# A minibinder against a bacterial TNase-like protein

A tyrosine sits in a loop of our target, a bacterial TNase-like domain-containing protein, near a second loop rich in charged residues. What should an 85-residue minibinder offer such a surface? Every structure and outcome here is a model's prediction, plausible but untested by experiment.

Target sequence: MSFKVTEVIDGDTFKVTPNWEWKGQSGDTVRPNGYDTPEKGDRGYDQATTKLRNLILGKEIELKNAITFTYGRLLCDVYINGKNLKDYFPEYQ

Starting binder: QPSMTTDRVSEVKKASDGTTTRIFRMTFENLSPDEAKKTIEEAKTASPDDLDFKVDPDAKLTATTTIKLSEDGKTLTTEHIYIIQ

Predicted starting complex, target first:
């Protein structure tokens, strides 16, 4: 199912519309599986956040292989243009 | 029934002595009773990993967590304050 990215929170967290649904739960926040970017206040935060925003903001994506939903975020594989999002971030694997 | 939504705001303050304070504030809206119960338990046990930040294993970490549920049970706010020395 395709989703539109409505907001990029940081380099590995973003929001979508419509809300995803998984195992009787739903929400708007996604954490892509497979990479981990710097946090606010750490070196590289702005670069990683800008990179994700440039790649996916306002774009259609697919969510696949949901793993868990914890503390407001769905951990799953994310595909854009048929490519797993983690593969755009080899420096953060 | 509208779906659960999440908002997350973070702050970081770095003192001249090397002490770092990280504050995470989250607001969860449109919670069902089961979602509220689950999210409260997750907030009580949240680790730096659950908040997607890393702590130097040699650092001294002090954590304070505040959890507030609205009277109608549908809005949850949490605040995590980490002092990292």
């Amino acid at each position: 199912m395709s989703f539109k990215v409505t907001e990029v929170i940081d380099g590995d967290t973003f929001k979508v519309t419509p809300n995803w649904e998984w195992k009787g739960q739903s929400g708007d926040t996604v954490r892509p599986n497979g990479y981990d970017t710097p946090e606010k206040g750490d070196r590289g935060y702005d670069q990683a956040t800008t990179k994700l925003r440039n790649l996916i903001l306002g774009k259609e994506i697919e969510l696949k292989n949901a793993i868990t939903f914890t503390y407001g975020r769905l951990l799953c594989d994310v595909y854009i243009n048929g490519k797993n999002l983690k593969d755009y971030f080899p420096e953060y694997q | 029934q509208p779906s659960m939504t999440t908002d997350r705001v973070s702050e970081v303050k770095k003192a001249s002595d090397g002490t770092t304070t990280r504050i995470f504030r989250m607001t969860f809206e449109n919670l069902s009773p089961d979602e509220a119960k689950k999210t409260i338990e997750e907030a009580k046990t949240a680790s730096p990993d659950d908040l997607d930040f890393k702590v130097d294993p040699d650092a001294k970490l002090t954590a304070t967590t505040t959890i507030k549920l609205s009277e109608d049970g549908k809005t949850l706010t949490t605040e995590h304050i980490y002092i990292i020395q």

That tyrosine is the target's Y71. Each round mutates the parent sequence, meaning the best design so far. Mutated positions always belong to the binder.

## The first strand and the helix

In strand 1, S10 makes a backbone hydrogen bond with target K40. Is S10→R predicted to bind at least as well as the parent sequence?

Result: No, it falls short. No reliable binding arrangement emerges. Arginine keeps the same backbone, so its bulk or its charge near target K40 may be responsible.

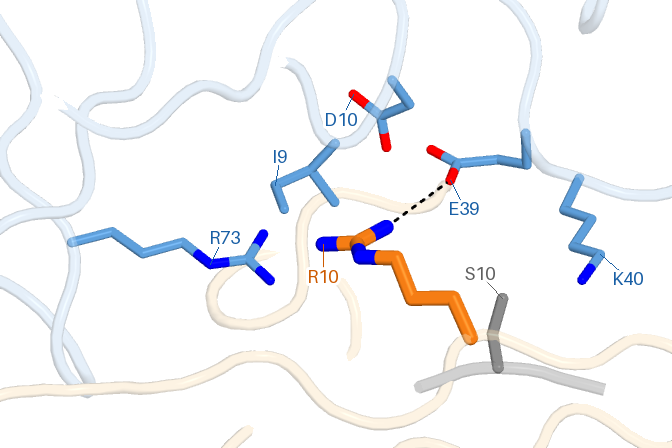
S10→R near target E39, K40 and R73, with the old side chain gray, the new one orange and target residues blue. Each close-up shows one of several predicted models, with close polar atoms joined by dashes; the text goes by what most predictions agree on, which may be fewer bonds.

In the helix, K38 hydrogen-bonds to the backbone of target F69, while loop residue K54 forms a salt bridge with target D36. How would you rate K38→Y + K54→E?

Result: Most likely harmful to predicted binding. The model cannot place the variant with confidence. Glutamate could repel target D36, but the tyrosine may share the blame.

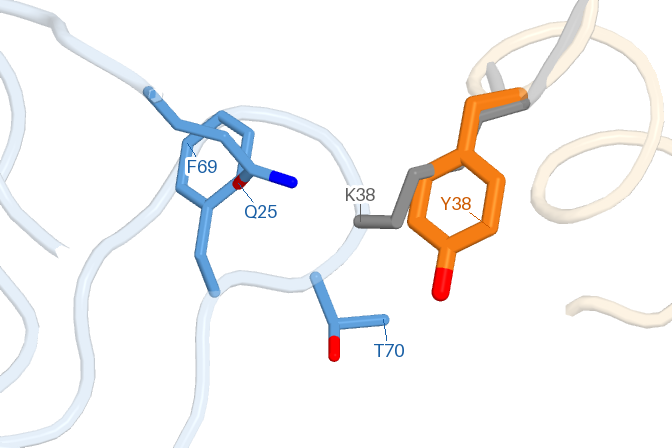
K38→Y overlaid on the parent pose, beside target Q25, F69 and T70.

Helix residue E42 lies against target T70 and Y71 and hydrogen-bonds to the latter's backbone. Is E42→M expected to bind more tightly?

Result: No, less tightly, in the model, and its placement is uncertain. Methionine offers packing but probably cannot replace glutamate's hydrogen bond.

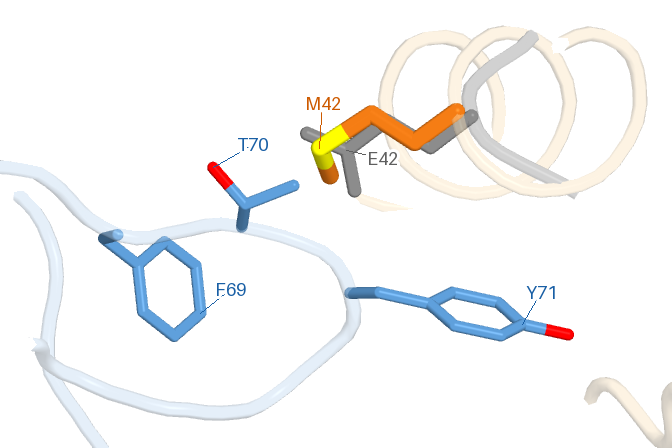
E42→M overlaid on the parent pose, beside target F69, T70 and Y71.

## The N-terminus and the tyrosine's surroundings

Near the N-terminus, S3 rests on target N19, and loop residue L51 rests on target Y71. Does S3→D + L51→A raise, lower or preserve predicted binding?

Result: It lowers it sharply, leaving no dependable pose. Alanine may uncover the tyrosine ring, although the added negative charge could also matter.

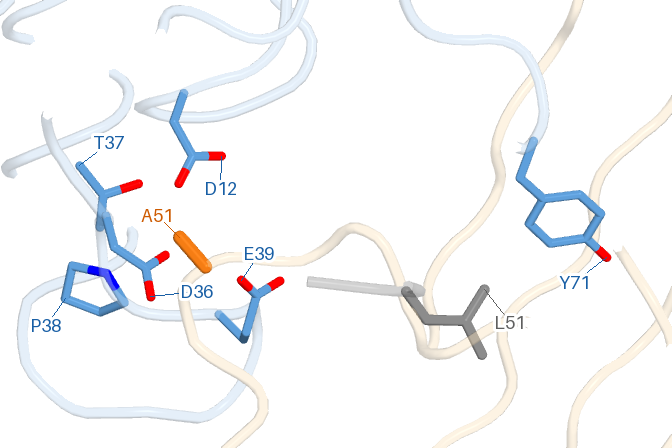
L51→A overlaid on the parent pose, with target D36, E39 and Y71.

Now take S3→G alone, removing the side chain from the residue against target N19. Does it at least match the parent sequence?

Result: Yes, it is predicted to surpass it, and S3→G is carried forward. Glycine only grazes target N19 and S26, so contacts do not explain the gain. A more flexible terminus might help.

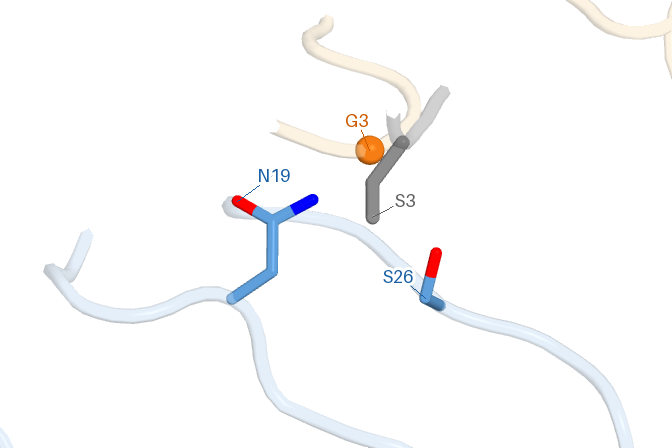
S3→G beside target N19 and S26.

E42 still touches target Y71 and hydrogen-bonds to its backbone. What is your verdict on E42→L?

Result: Most likely very harmful to modelled binding, with no settled pose. Methionine and leucine differ in shape, yet neither has glutamate's carboxylate, which suggests that this position needs its polar bond.

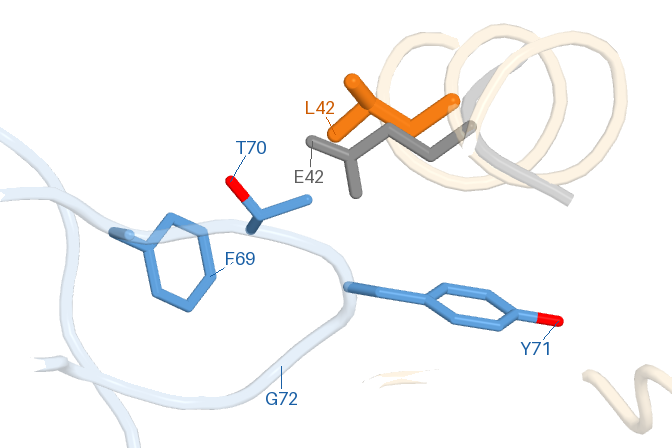
E42→L overlaid on the parent pose, beside target T70, Y71 and G72.

## Facing the charged loop

In strand 2, R22 hydrogen-bonds to the backbone of target K40 and pairs with target D42, while F24 has no lasting target contact. Should R22→M + F24→Y tighten predicted binding?

Result: No, it is computed to bind far less tightly, and the model finds no convincing fit. Methionine cannot reproduce arginine's polar bonds, a plausible cause, though the new tyrosine's effect is unknown.

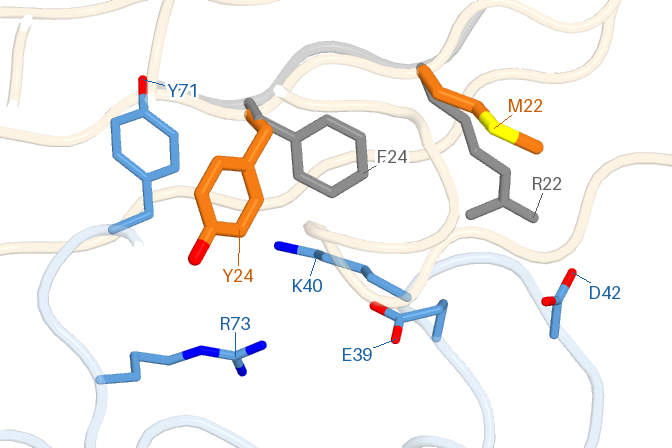
R22→M + F24→Y overlaid on the parent pose, near target K40, D42 and Y71.

T6 makes backbone hydrogen bonds with target K15 and D28. R8 forms a salt bridge with target E39, close to the like-charged target R73, and K38 now only brushes target Q25 and F69. Which way does T6→I + R8→Q + K38→N move predicted binding?

Result: Steeply down, with no trustworthy pose. Glutamine would ease repulsion from target R73 but give up the salt bridge, perhaps a poor trade. The three effects cannot be separated.

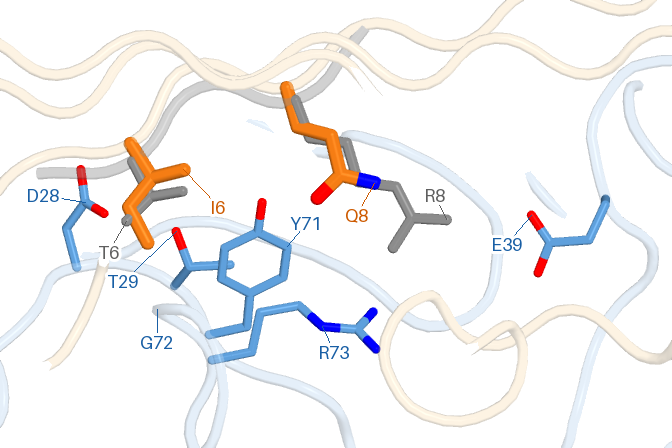
T6→I + R8→Q overlaid on the parent pose, near target D28, E39 and R73.

K14, in strand 1, hydrogen-bonds to the backbone of target G41, while E29, in strand 2, makes no regular target contact. Does K14→R + E29→R hold its own against the parent sequence?

Result: Yes, it is predicted to do better, and both mutations stay. R14 keeps the hydrogen bond and adds a salt bridge with target D42, and binder K38 gains a hydrogen bond to target Q25. R29 remains out of steady contact. Arginine's broad charged tip at position 14 is a likely contributor, though never tested alone.

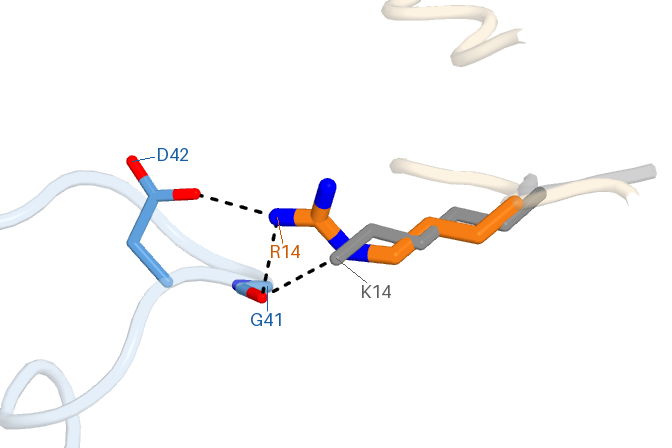
K14→R beside target G41 and D42.

R22 bonds to target K40 and D42. Loop residue D52 forms salt bridges with target R31 and R73, despite the acidic target D12, D36 and E39 nearby. In strand 4, T78 hydrogen-bonds to target Y71. How do you judge R22→I + D52→G + T78→K?

Result: Most likely a severe loss of predicted binding, with the pose unresolved. The mutations remove charge pairs and put a long, charged side chain by the tyrosine, and any of these could be costly.

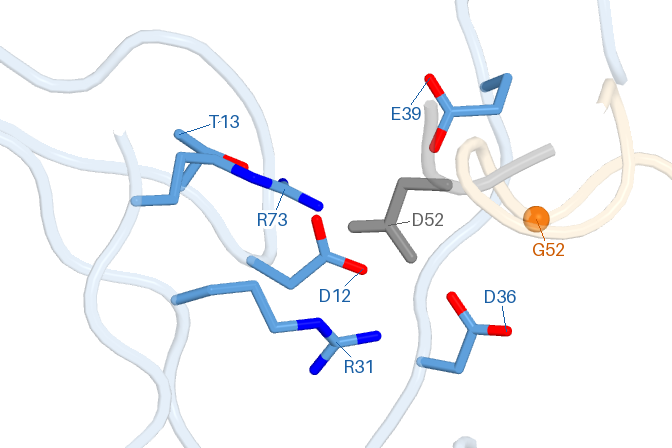
D52→G overlaid on the parent pose, among target D12, R31, D36 and R73.

## The helix and the loop beyond it

Helix residue E35 makes only glancing contact with target S26, and T77 and E79, in strand 4, have no consistent target partners. Does E35→M + T77→Y + E79→R give tighter modelled binding?

Result: Yes, tighter, and all three join the parent sequence. M35 settles against target Q25 and F69, while Y77 and R79 still lack steady contacts. Binder M4 trades its hydrogen bond with target N19 for backbone pairing with target S26 and D28. Binder T6 gains a bond to the backbone of target G72, and binder K38 loses its bond to target Q25. Methionine plausibly suits the phenylalanine ring better than a charge does, but the credit belongs to the set.

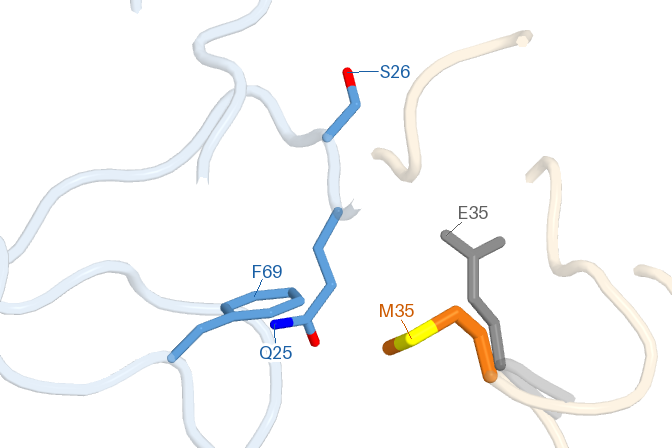
E35→M beside target Q25, S26 and F69.

A43, in the helix, sits against target Y71, and loop residue A46 just reaches it. D52 still pairs with target R31 and R73. Does A43→G + A46→E + D52→V strengthen, weaken or maintain predicted binding?

Result: It weakens it greatly, and no clear pose remains. Valine, like glycine earlier, cannot pair with the target's arginines. A loosened helix or a new charge near the ring could also contribute.

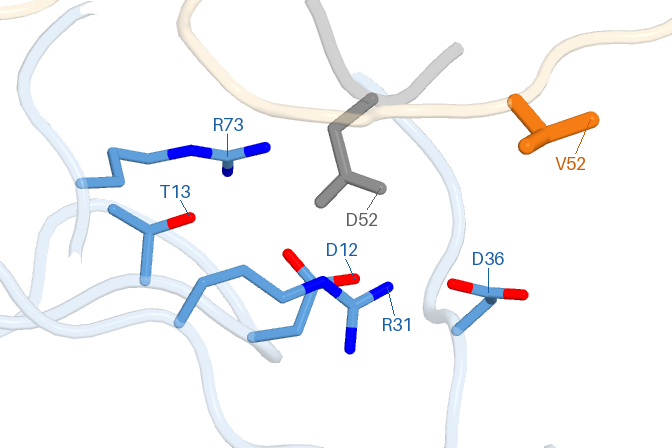
D52→V overlaid on the parent pose, among target D12, R31, D36 and R73.

R22 holds target K40 and D42, and helix residue T39 presses on target Y71. Is R22→N + T39→P at least as good as the parent sequence?

Result: No, it is predicted to fall far short, without a reliable fit. Asparagine is polar but short and uncharged, and proline may distort the helix beside the tyrosine.

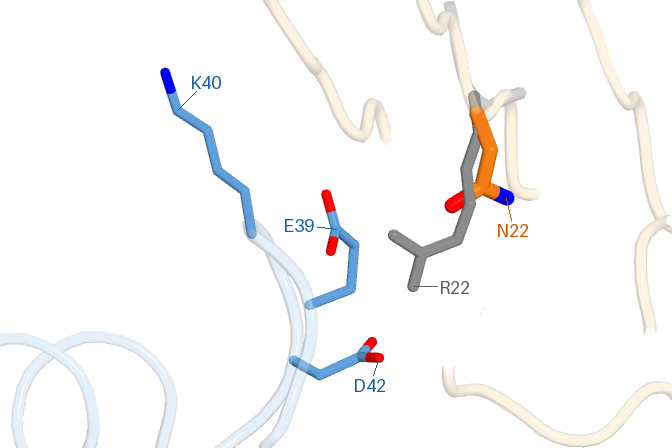
R22→N overlaid on the parent pose, near target E39, K40 and D42.

Besides R22 and its bonds to target K40 and D42, consider F53, lying on target E39, and K54, paired with target D36. What rating does R22→L + F53→Y + K54→L deserve?

Result: Most likely very damaging to computed binding. The model cannot position this variant with any assurance. The leucines probably leave target D42 and D36 short of positive partners, and the tyrosine's part is unclear.

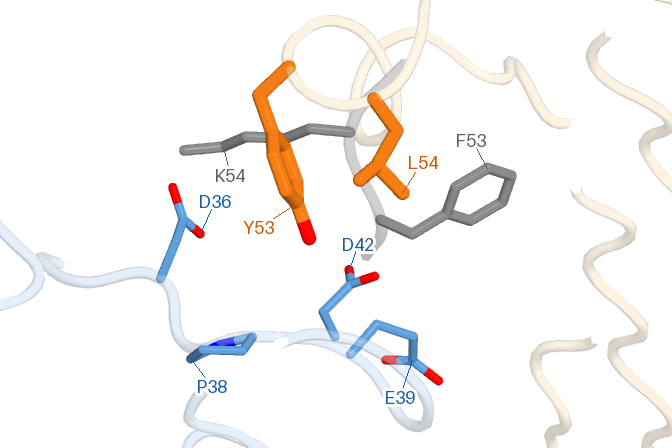
F53→Y + K54→L overlaid on the parent pose, near target D36, P38 and E39.

## The tyrosine and its neighboring glycine

G3 skims target N19 and S26. T6 makes backbone bonds with target K15 and D28, and both touches and hydrogen-bonds to target G72. H80, in strand 4, packs against and hydrogen-bonds to target Y71. Is G3→N + T6→E + H80→L expected to grip more tightly?

Result: No, far less tightly, by prediction, and its pose is in doubt. Leucine cannot replace histidine's hydrogen bond, glutamate may crowd target G72, and asparagine may stiffen the terminus. None is tested separately.

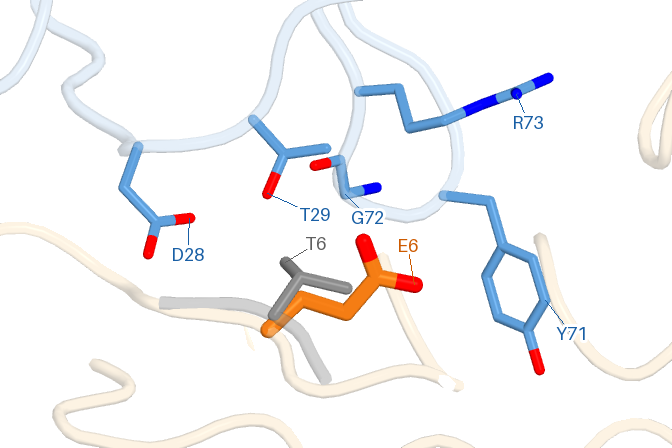
T6→E overlaid on the parent pose, near target D28, G72 and R73.

F28, in strand 2, lies against target Y71 and G72. Will F28→Q increase, reduce or preserve predicted binding?

Result: It reduces it greatly. Q28 still touches target Y71 and even hydrogen-bonds to its backbone, but no longer packs against target G72. Binder T6 also loses its hold on that glycine, and binder S10 loses its backbone bond to target K40. The aromatic ring apparently supports the surrounding interface in a way the new hydrogen bond cannot.

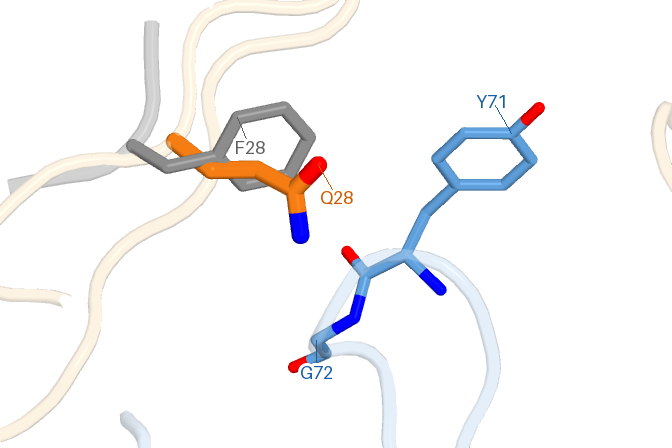
F28→Q beside target Y71 and G72.

## What the target wants

The best design carries S3→G + K14→R + E29→R + E35→M + T77→Y + E79→R. It has a confidently modelled interface and is predicted to bind far better than the start.

Final binder: QPGMTTDRVSEVKRASDGTTTRIFRMTFRNLSPDMAKKTIEEAKTASPDDLDFKVDPDAKLTATTTIKLSEDGKTLYTRHIYIIQ

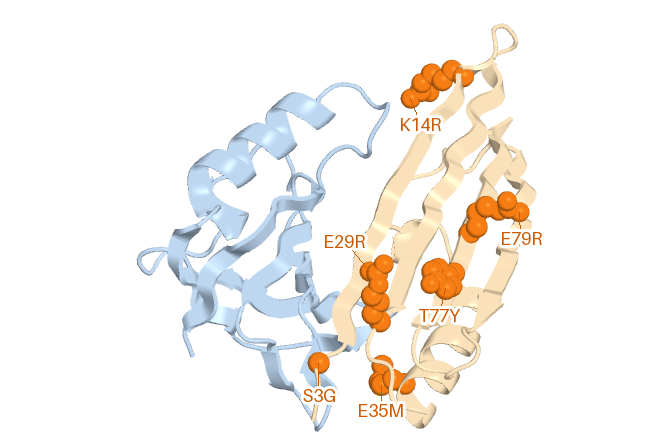
The final complex, with the target pale blue, the binder pale orange and the changed side chains as orange spheres.

The predictions favor enclosing target Y71 with the binder's M26, F28, T39, A43 and L51, with hydrogen bonds from E42, T78 and H80. Single mutations argue most directly for an aromatic ring at 28 and glutamate at 42.

Along strand 1, they favor backbone bonds from M4, T6 and S10, with serine over arginine at 10 and glycine just before the strand at 3. Methionine at 35 appears to suit target F69.

The favored designs also match charges: binder R14 and R22 with target D42, binder R8 with target E39, binder K54 with target D36, and binder D52 with target R31 and R73. This evidence comes from combined mutations and is less certain, though every variant lacking R22 or D52 does far worse in the model.

The predictions argue against stripping those charges, making position 42 hydrophobic, or trading the ring at 28 for a polar side chain.